# Editing a helical minibinder against a DUF952 domain-containing protein

The site on this DUF952 domain-containing protein from Bacillota posed a problem of mixed chemistry. Aromatic and leucine side chains lay among acids, histidines and a lysine, so a binder had to cover nonpolar surface without stranding polar groups away from water.

Target sequence: MILHIVDNEEWLKAKDKGIYAPSSLESDGFIHCSTKEQVIEVANFLFKGHTGLVLLCIDSNKVKAKIIYEDLYETGKLYPHIYGSLHADAVFKVINFELKKDGTFNFPKEIDDIAL

Starting binder, 64 residues: MLSPEEEEELRRERNRRIIRRYAEKAVDLWLARGGSLDEMIEEYEGSEEPLAKALVEVARERLQ

Here is the predicted structure of the unmutated complex.
């Protein structure tokens, strides 16, 4: 399983279309994803204080585009990147992404219930 | 045909552009939340990480 952080309104529009193609596909060539071990660090760096976010739980086996684990940020960590549009049927769970009072994110306990 | 050195330079250029774009997004989102650019700079200015350096660079440019 790999994870993607997105605004709920943006996800709902993509779900209605059956395909998700965020602006990062045009600008960077891929969709930025995370493992469950990485997701909170990414969230606190990029989305600190933001509400209205959801976490997409993606079944890697259902993703049609190529997934590459790479370290583009020289952190020493490999991040999963999807090199193409994401079909909505690859997303098997959507989790509301909860903020703490200090504006940082909690790890969603719902992820612990997933066997993937 | 590109040499190994030329291929590596193209990868570094692409990574620098992606790092810069990611830092710009982080600054845009911070400002959208009403965040202070001075606070952002203070938090990251001592870091050697490429993302943090790009973040500070973008924030300083926006203060000009």
């Amino acid at each position: 399983m790999i994870l993607h952080i997105v605004d709920n309104e943006e996800w709902l529009k993509a779900k209605d279309k059956g395909i998700y193609a965020p602006s990062s596909l045009e600008s960077d060539g891929f969709i930025h994803c995370s493992t469950k071990e990485q997701v909170i660090e990414v969230a606190n760096f990029l989305f600190k204080g933001h509400t209205g976010l959801v976490l997409l739980c993606i079944d890697s086996n259902k993703v049609k585009a190529k997934i590459i684990y790479e370290d583009l940020y020289e952190t020493g960590k490999l991040y999963p990147h999807i090199y193409g549009s994401l079909h909505a049927d690859a997303v098997f769970k959507v989790i509301n992404f909860e903020l703490k009072k200090d504006g940082t994110f909690n790890f969603p306990k719902e992820i612990d219930d997933i066997a993937l | 045909m590109l040499s190994p050195e030329e291929e590596e330079e193209l990868r570094r250029e692409r990574n620098r552009r992606i790092i810069r774009r990611y830092a710009e997004k982080a600054v845009d989102l911070w400002l959208a939340r009403g965040g202070s650019l001075d606070e952002m700079i203070e938090e990251y200015e001592g870091s050697e990480e490429p993302l943090a350096k790009a973040l500070v660079e973008v924030a300083r440019e926006r203060l000009q």

Initially, the binder's first helix ran from target D28, F30 and L72, past F45 and L46, to the loop bearing G49 and H50. Its second and third helices converged on target F45. All structures and binding outcomes described here were predicted by computation, and none was measured. Each trial applied edits to the best binder so far, called the incumbent.

## 1. W30Y/R33A

The W30Y/R33A variant was predicted to bind more strongly than the starting design and became the incumbent. Both edits lay late in the first helix. Binder W30 had made no lasting contact, whereas Y30 rested against target K48, whose methylene chain can pair well with an aromatic ring. Binder A33 gave up the arginine's hydrogen bond to the target G49 backbone but still touched G49 and H50. Elsewhere, binder A26 gained target L46 and binder Y22 lost target Y73. Neither edit could be credited separately.

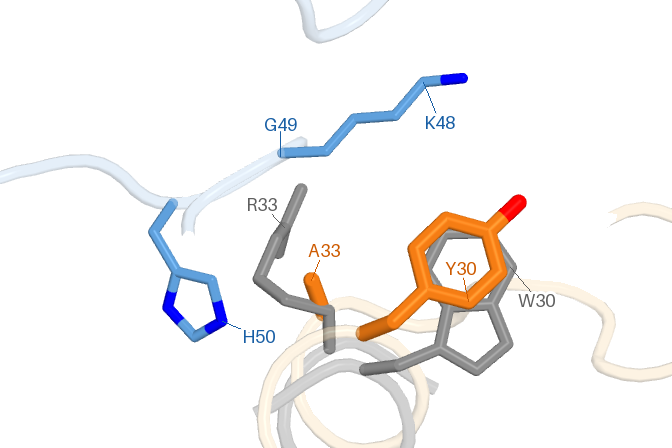
W30Y and R33A beside target K48, G49 and H50, with old side chains gray, new ones orange and target residues blue. The close-ups each come from a single predicted structure, whose polar contacts are dashed; the description keeps to bonds found in a majority of the models.

## 2. L29F/P50K

For L29F/P50K, predicted binding deteriorated sharply, and the incumbent stood. Binder L29 had nestled against target L46, F47 and H50, with a backbone hydrogen bond to H50, while binder P50 in the third helix had met target E74. The variant could not be placed reliably on the target. A rigid ring may have crowded the leucine's niche, or removing proline may have loosened the third helix.

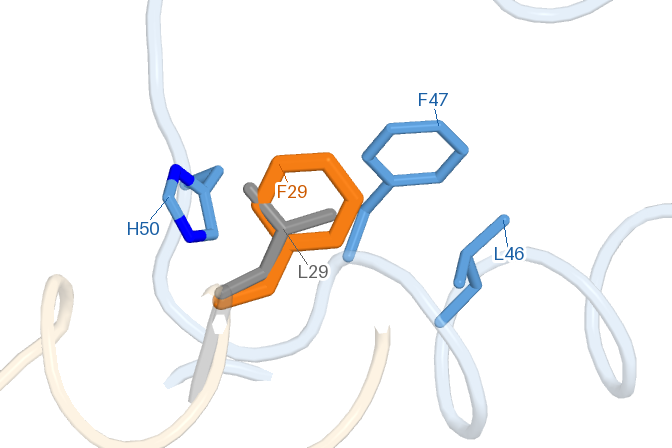
L29F, overlaid on the incumbent's pose, with target L46, F47 and H50.

## 3. N15Y/L55I

There was reason to expect much weaker binding from N15Y/L55I, which was set aside. Binder N15 in the first helix had touched target L72, and binder L55 in the third had lain against target F45. Tyrosine adds considerable bulk and isoleucine moves a branch next to the backbone, but without a dependable model of the complex, neither could be blamed.

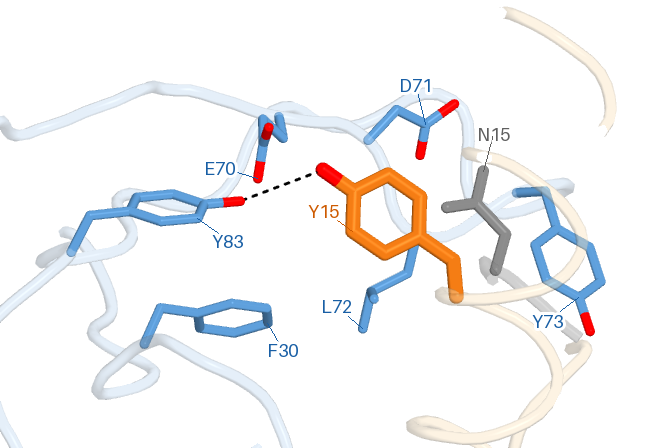
N15Y among target F30, L72, Y73 and Y83.

## 4. A33Y/L51V

When assessed, A33Y/L51V was predicted to bind far less strongly than the incumbent and was dropped. Binder A33 had adjoined target G49 and H50, and binder L51 in the third helix had covered part of target F45. The new contacts remained uncertain. Valine is shorter than leucine and less suited to helices, a possible liability that could not be separated from the added tyrosine.

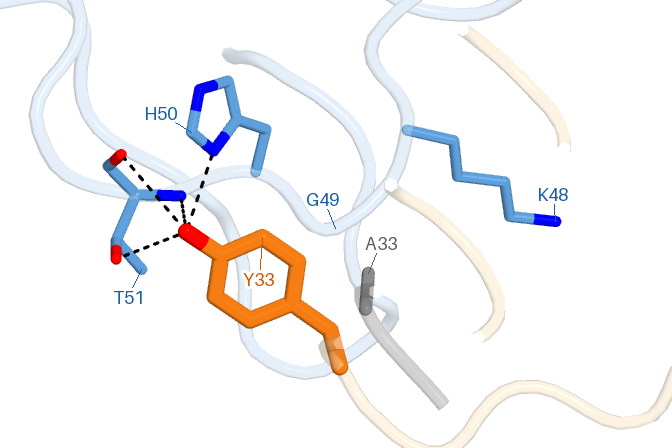
A33Y beside target K48, G49, H50 and T51.

## 5. A26F/Y30N

For A26F/Y30N, modelled binding declined, and neither edit was kept. Binder A26 in the first helix had fitted against target F45 and L46, yet the larger F26 only grazed F45. Binder N30 lost the tyrosine's hold on target K48, and binder Y22, K25 and A33 also shed contacts. Gains elsewhere included a salt bridge from binder R14 to target E70. The scattered losses suggested that the phenyl ring had displaced the helix.

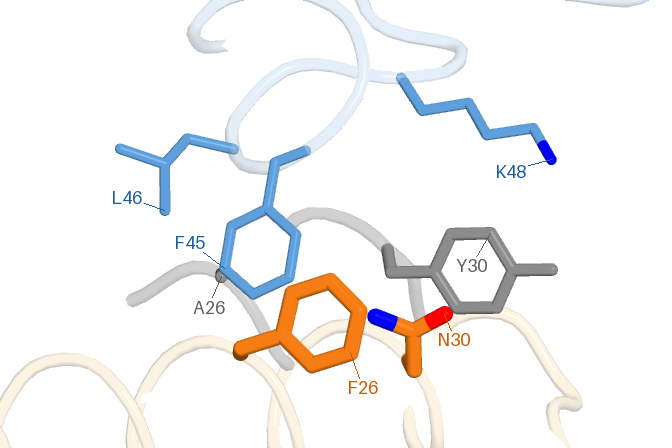
A26F and Y30N with target F45, L46 and K48.

## 6. R21L/Y44I/L51S

R21L/Y44I/L51S was expected to weaken binding greatly and was discarded. Binder R21 in the first helix had formed a salt bridge with target D28 and a hydrogen bond to the target S27 backbone, neither of which a leucine side chain can supply. Binder Y44 in the second helix and L51 had both flanked target F45. No trustworthy bound arrangement emerged, so damage to either patch remained an inference.

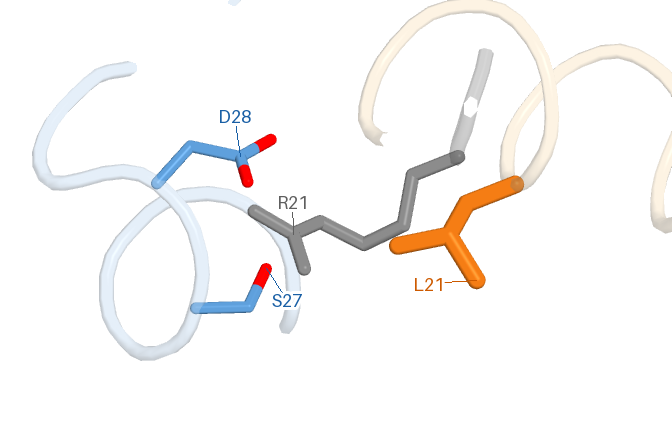
R21L opposite target S27 and D28.

## 7. I18V/L29Q/A33Y

The I18V/L29Q/A33Y variant was computed to bind less strongly than the incumbent, which was retained. In the first helix, binder I18 had contacted target D28 and F30, whereas V18 met L72 instead. Binder Q29 hydrogen-bonded to the target L46 backbone and still touched H50, but lost the leucine's packing against L46 and F47. Binder Y33 kept the alanine's partners. Reduced nonpolar coverage at binder positions 18 and 29 was a plausible cause.

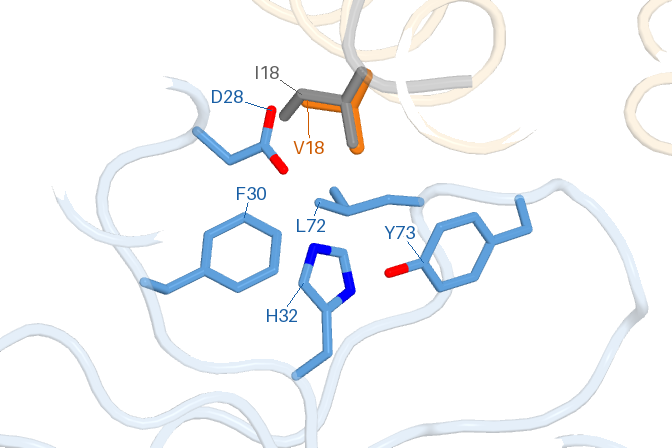
I18V among target D28, F30, H32, L72 and Y73.

## 8. K25Q/Y44S/L51F

For K25Q/Y44S/L51F, predicted binding persisted essentially unchanged, so the incumbent stayed. Binder Q25 and S44 relinquished target L46 and F45, respectively, while binder F51 spread across target F45, L46 and Y73. Binder Y22 and L55 left target F45, with the tyrosine gaining target L72, Y73 and a hydrogen bond to D28. These gains and losses may have cancelled.

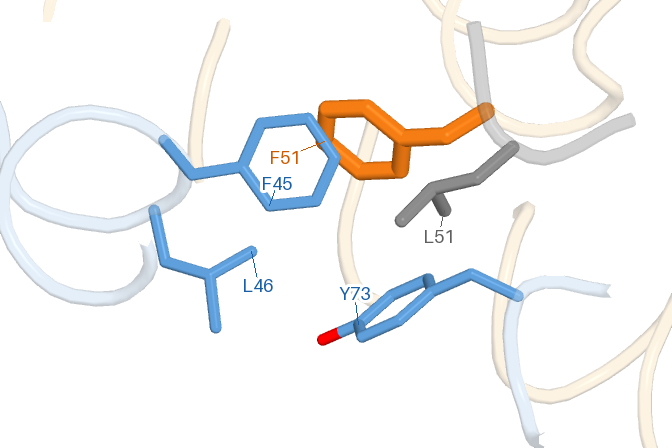
L51F with target F45, L46 and Y73.

## 9. Y22L/A32E/P50V

There was reason to expect stronger binding from Y22L/A32E/P50V, which became the incumbent. Midway along the first helix, binder Y22 had contacted target H32, F45 and L46, whereas the smaller L22 lay against target H32 and Y73. Binder V50 also met target Y73, replacing the proline's contact with E74. Binder E32, like the alanine before it, merely brushed target H50.

Binder R14 gained a salt bridge to target E70, although binder E49 approached the similarly charged target E41 and binder K25 left target L46. Aliphatic cover for the target Y73 ring may have helped, but no edit was tested alone.

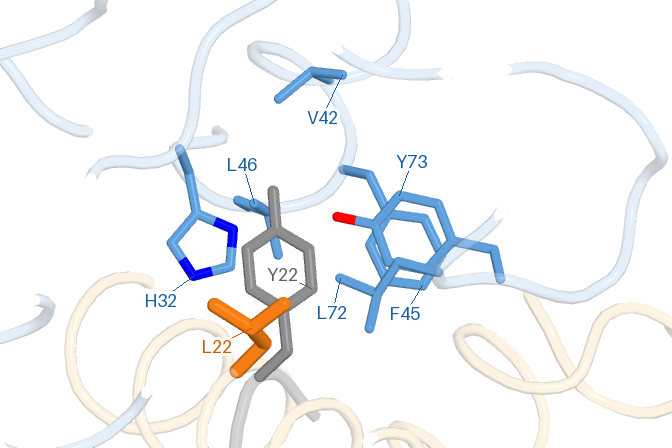
Y22L among target H32, F45, L46 and Y73.

## 10. V50P/L51P

On assessment, V50P/L51P was predicted to bind more strongly than the incumbent and replaced it. The restored binder P50 traded target Y73 for E74. Binder P51 kept the leucine's contacts with target F45 and Y73 and added T75. Binder L22 gained target L46 and binder E49 reached target T75, while binder R14 lost its polar links to target E70 and Y83. Proline is well tolerated at the start of a helix, and the pair may have stiffened this turn against the target loop.

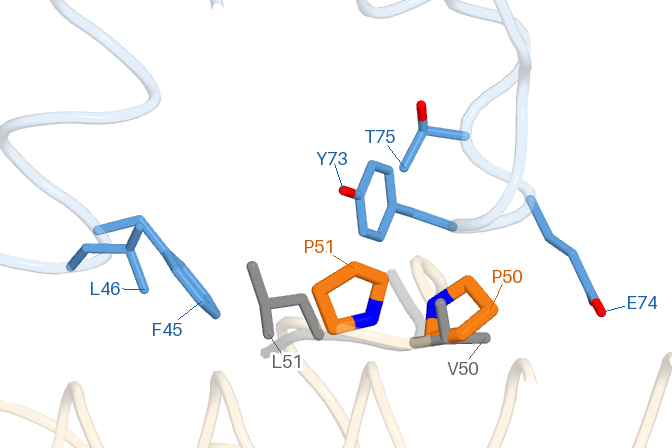
V50P and L51P with target F45, L46, Y73, E74 and T75.

## 11. I18Q/L55Y

For I18Q/L55Y, computed binding fell steeply, and the edits were rejected. Binder I18 had sat among target D28, F30 and L72, and binder L55 against target F45. The variant's position on the target was unresolved. Both edits brought polar groups to largely nonpolar contacts, where shedding water may have been costly, and the tyrosine may also have fitted poorly.

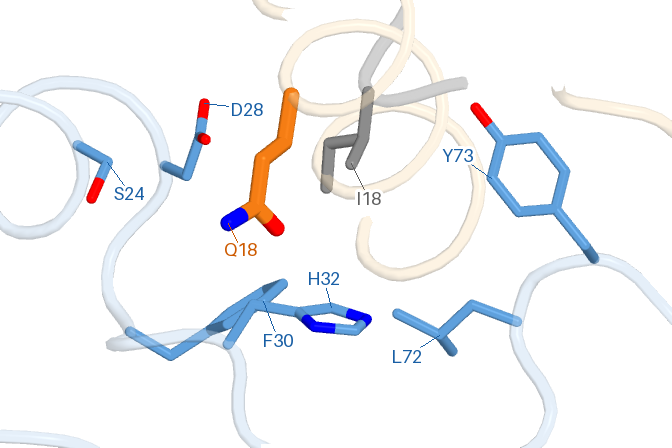
I18Q among target D28, F30, H32 and L72.

## 12. L22I/K25L

L22I/K25L was expected to make binding neither appreciably stronger nor weaker and was not adopted. Binder I22 retained target H32 and Y73 but lost L46. Binder L25 met target L46 in place of the lysine's partner F47, and binder L29 also gained L46. Coverage of that leucine appeared simply to have passed to neighboring turns of the helix.

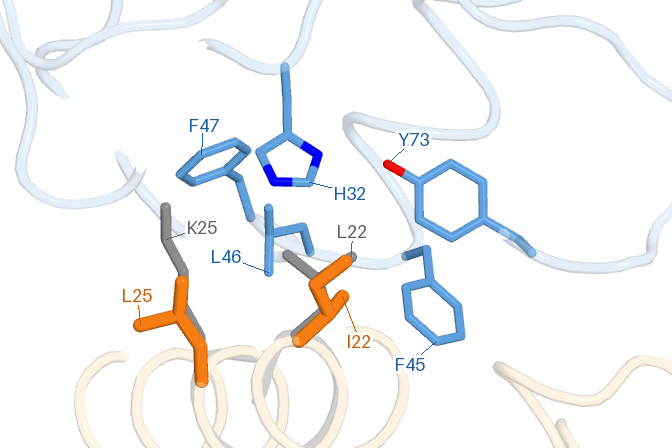
L22I and K25L with target H32, F45, L46, F47 and Y73.

## 13. N15M/R21E

The N15M/R21E variant was modelled as binding less strongly than the incumbent and was set aside. Binder R21 had hydrogen-bonded to target S27 and paired with D28, whereas E21 confronted that aspartate with another negative charge. Binder M15 kept target L72 and added E74, while binder I18 lost L72. Binder R17 took up bonds to target S27 and D28, and binder R12 paired with target E74, perhaps cushioning the charge reversal.

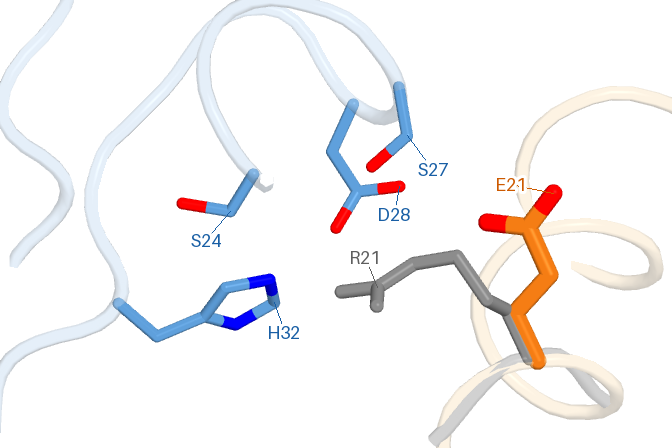
R21E beside target S24, S27, D28 and H32.

## 14. R21Q/A52T

For R21Q/A52T, predicted binding deteriorated severely, leaving the incumbent in place. Binder Q21 scarcely reached target D28. Binder R17 again hydrogen-bonded to the target S27 backbone, but gained no replacement salt bridge. In the third helix, binder T52 pressed against target F45, which the alanine had only skimmed, and binder Y44 lost that ring. Both the missing charge pair and crowding around target F45 may have contributed.

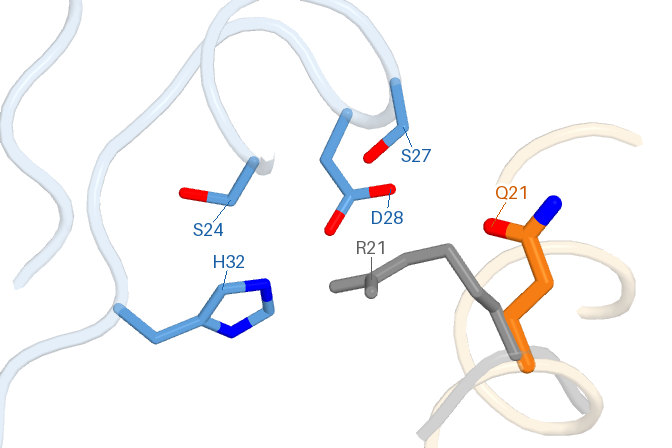
R21Q beside target S24, S27, D28 and H32.

## 15. Y30Q/P51M

There was reason to expect far weaker binding from Y30Q/P51M, which was dropped. Binder Q30 retained only a glancing contact with target K48. Binder M51 held target F45 and Y73 but lost T75. Binder I18 and L22 also parted from target L72 and L46, respectively. Exchanging two rings for flexible chains may have loosened the fit, although these contact changes did not clearly explain so large a decline.

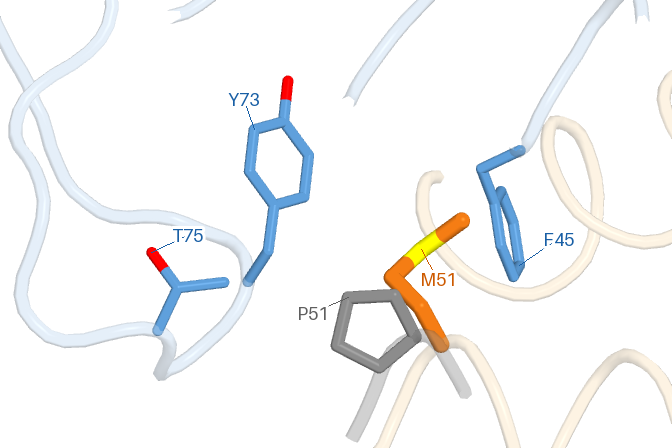
P51M with target F45, Y73 and T75.

## 16. A26Y/E32S

The A26Y/E32S variant was predicted to bind much less strongly than the incumbent and was not kept. Binder Y26 contacted target L46 and F47, abandoning the alanine's partner F45, while binder S32 remained marginal to target H50. Binder L22 lost target L46, and target K48 lost both binder Y30 and its salt bridge with binder E43. As with phenylalanine, excess bulk at binder position 26 was a reasonable inference.

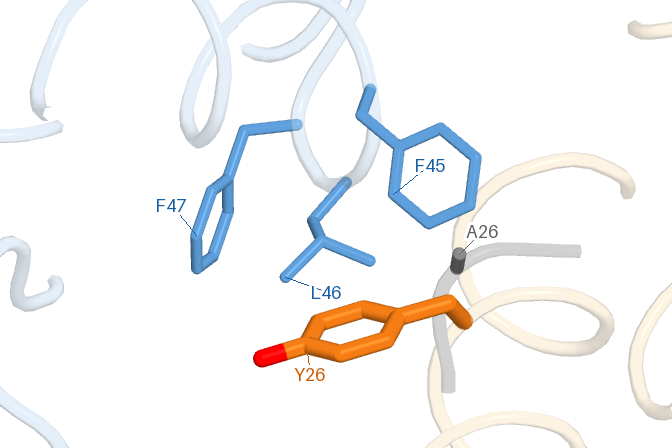
A26Y against target F45, L46 and F47.

## 17. A26E/E43D/L55F

For A26E/E43D/L55F, modelled binding worsened greatly, and the incumbent remained. Binder E26 lost target F45 and placed a larger, charged side chain against nonpolar L46. In the second helix, binder D43, one methylene shorter than glutamate, no longer paired with target K48. Binder F55 touched target L46 as well as F45, but binder L22 lost target H32, L46 and Y73. Any of the edits could have contributed.

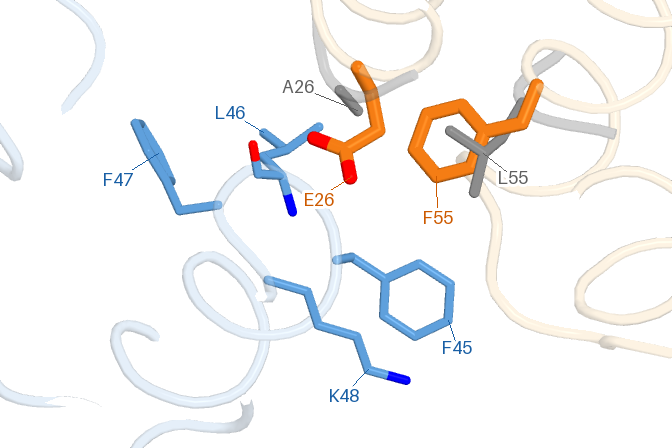
A26E and L55F with target F45, L46, F47 and K48.

## The final design and what the target favored

The best design came from trial 10 and carried Y22L/W30Y/A32E/R33A/L51P relative to the start. It was predicted to bind far more strongly than the starting binder, with a confidently modelled interface.

Final sequence: MLSPEEEEELRRERNRRIIRRLAEKAVDLYLEAGGSLDEMIEEYEGSEEPPAKALVEVARERLQ

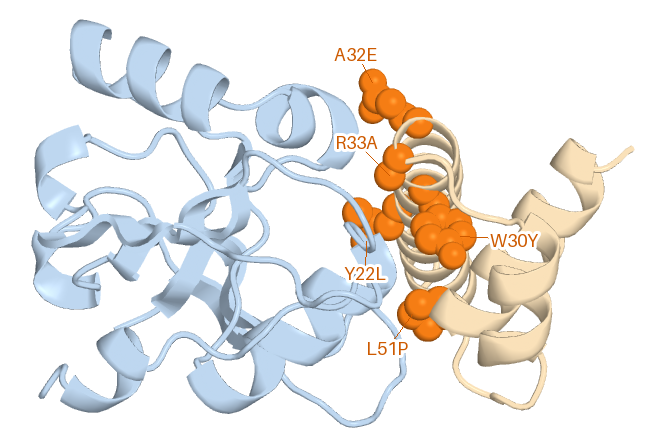
The final complex, with the target pale blue, the binder pale orange and side chains differing from the start as orange spheres.

Because edits always came in groups, preferences at single positions remained inferences. The predictions favored a nonpolar stripe along the binder's first helix: I18 against target F30 and L72, leucine or isoleucine at 22 against target H32 and Y73, a small alanine at 26 against target F45 and L46, and L29 against target F47 and H50. Complementary charges bordered it, with binder R21 pairing with target D28 and binder E43 with target K48, which also supported the ring of binder Y30. Binder P50 and P51 fitted the target loop from Y73 to T75, and binder P51, Y44 and L55 surrounded target F45. Binder position 25 appeared tolerant, as did 44 when accompanied by F51.

The predictions disfavored variants that put bulk or charge at binder position 26, removed the arginine at 21, placed polar amides at 18, 29 or 30, or replaced the leucine at 55. Overall, they favored compact, closely fitted side chains over the target's nonpolar residues, with opposite charges paired at the edges.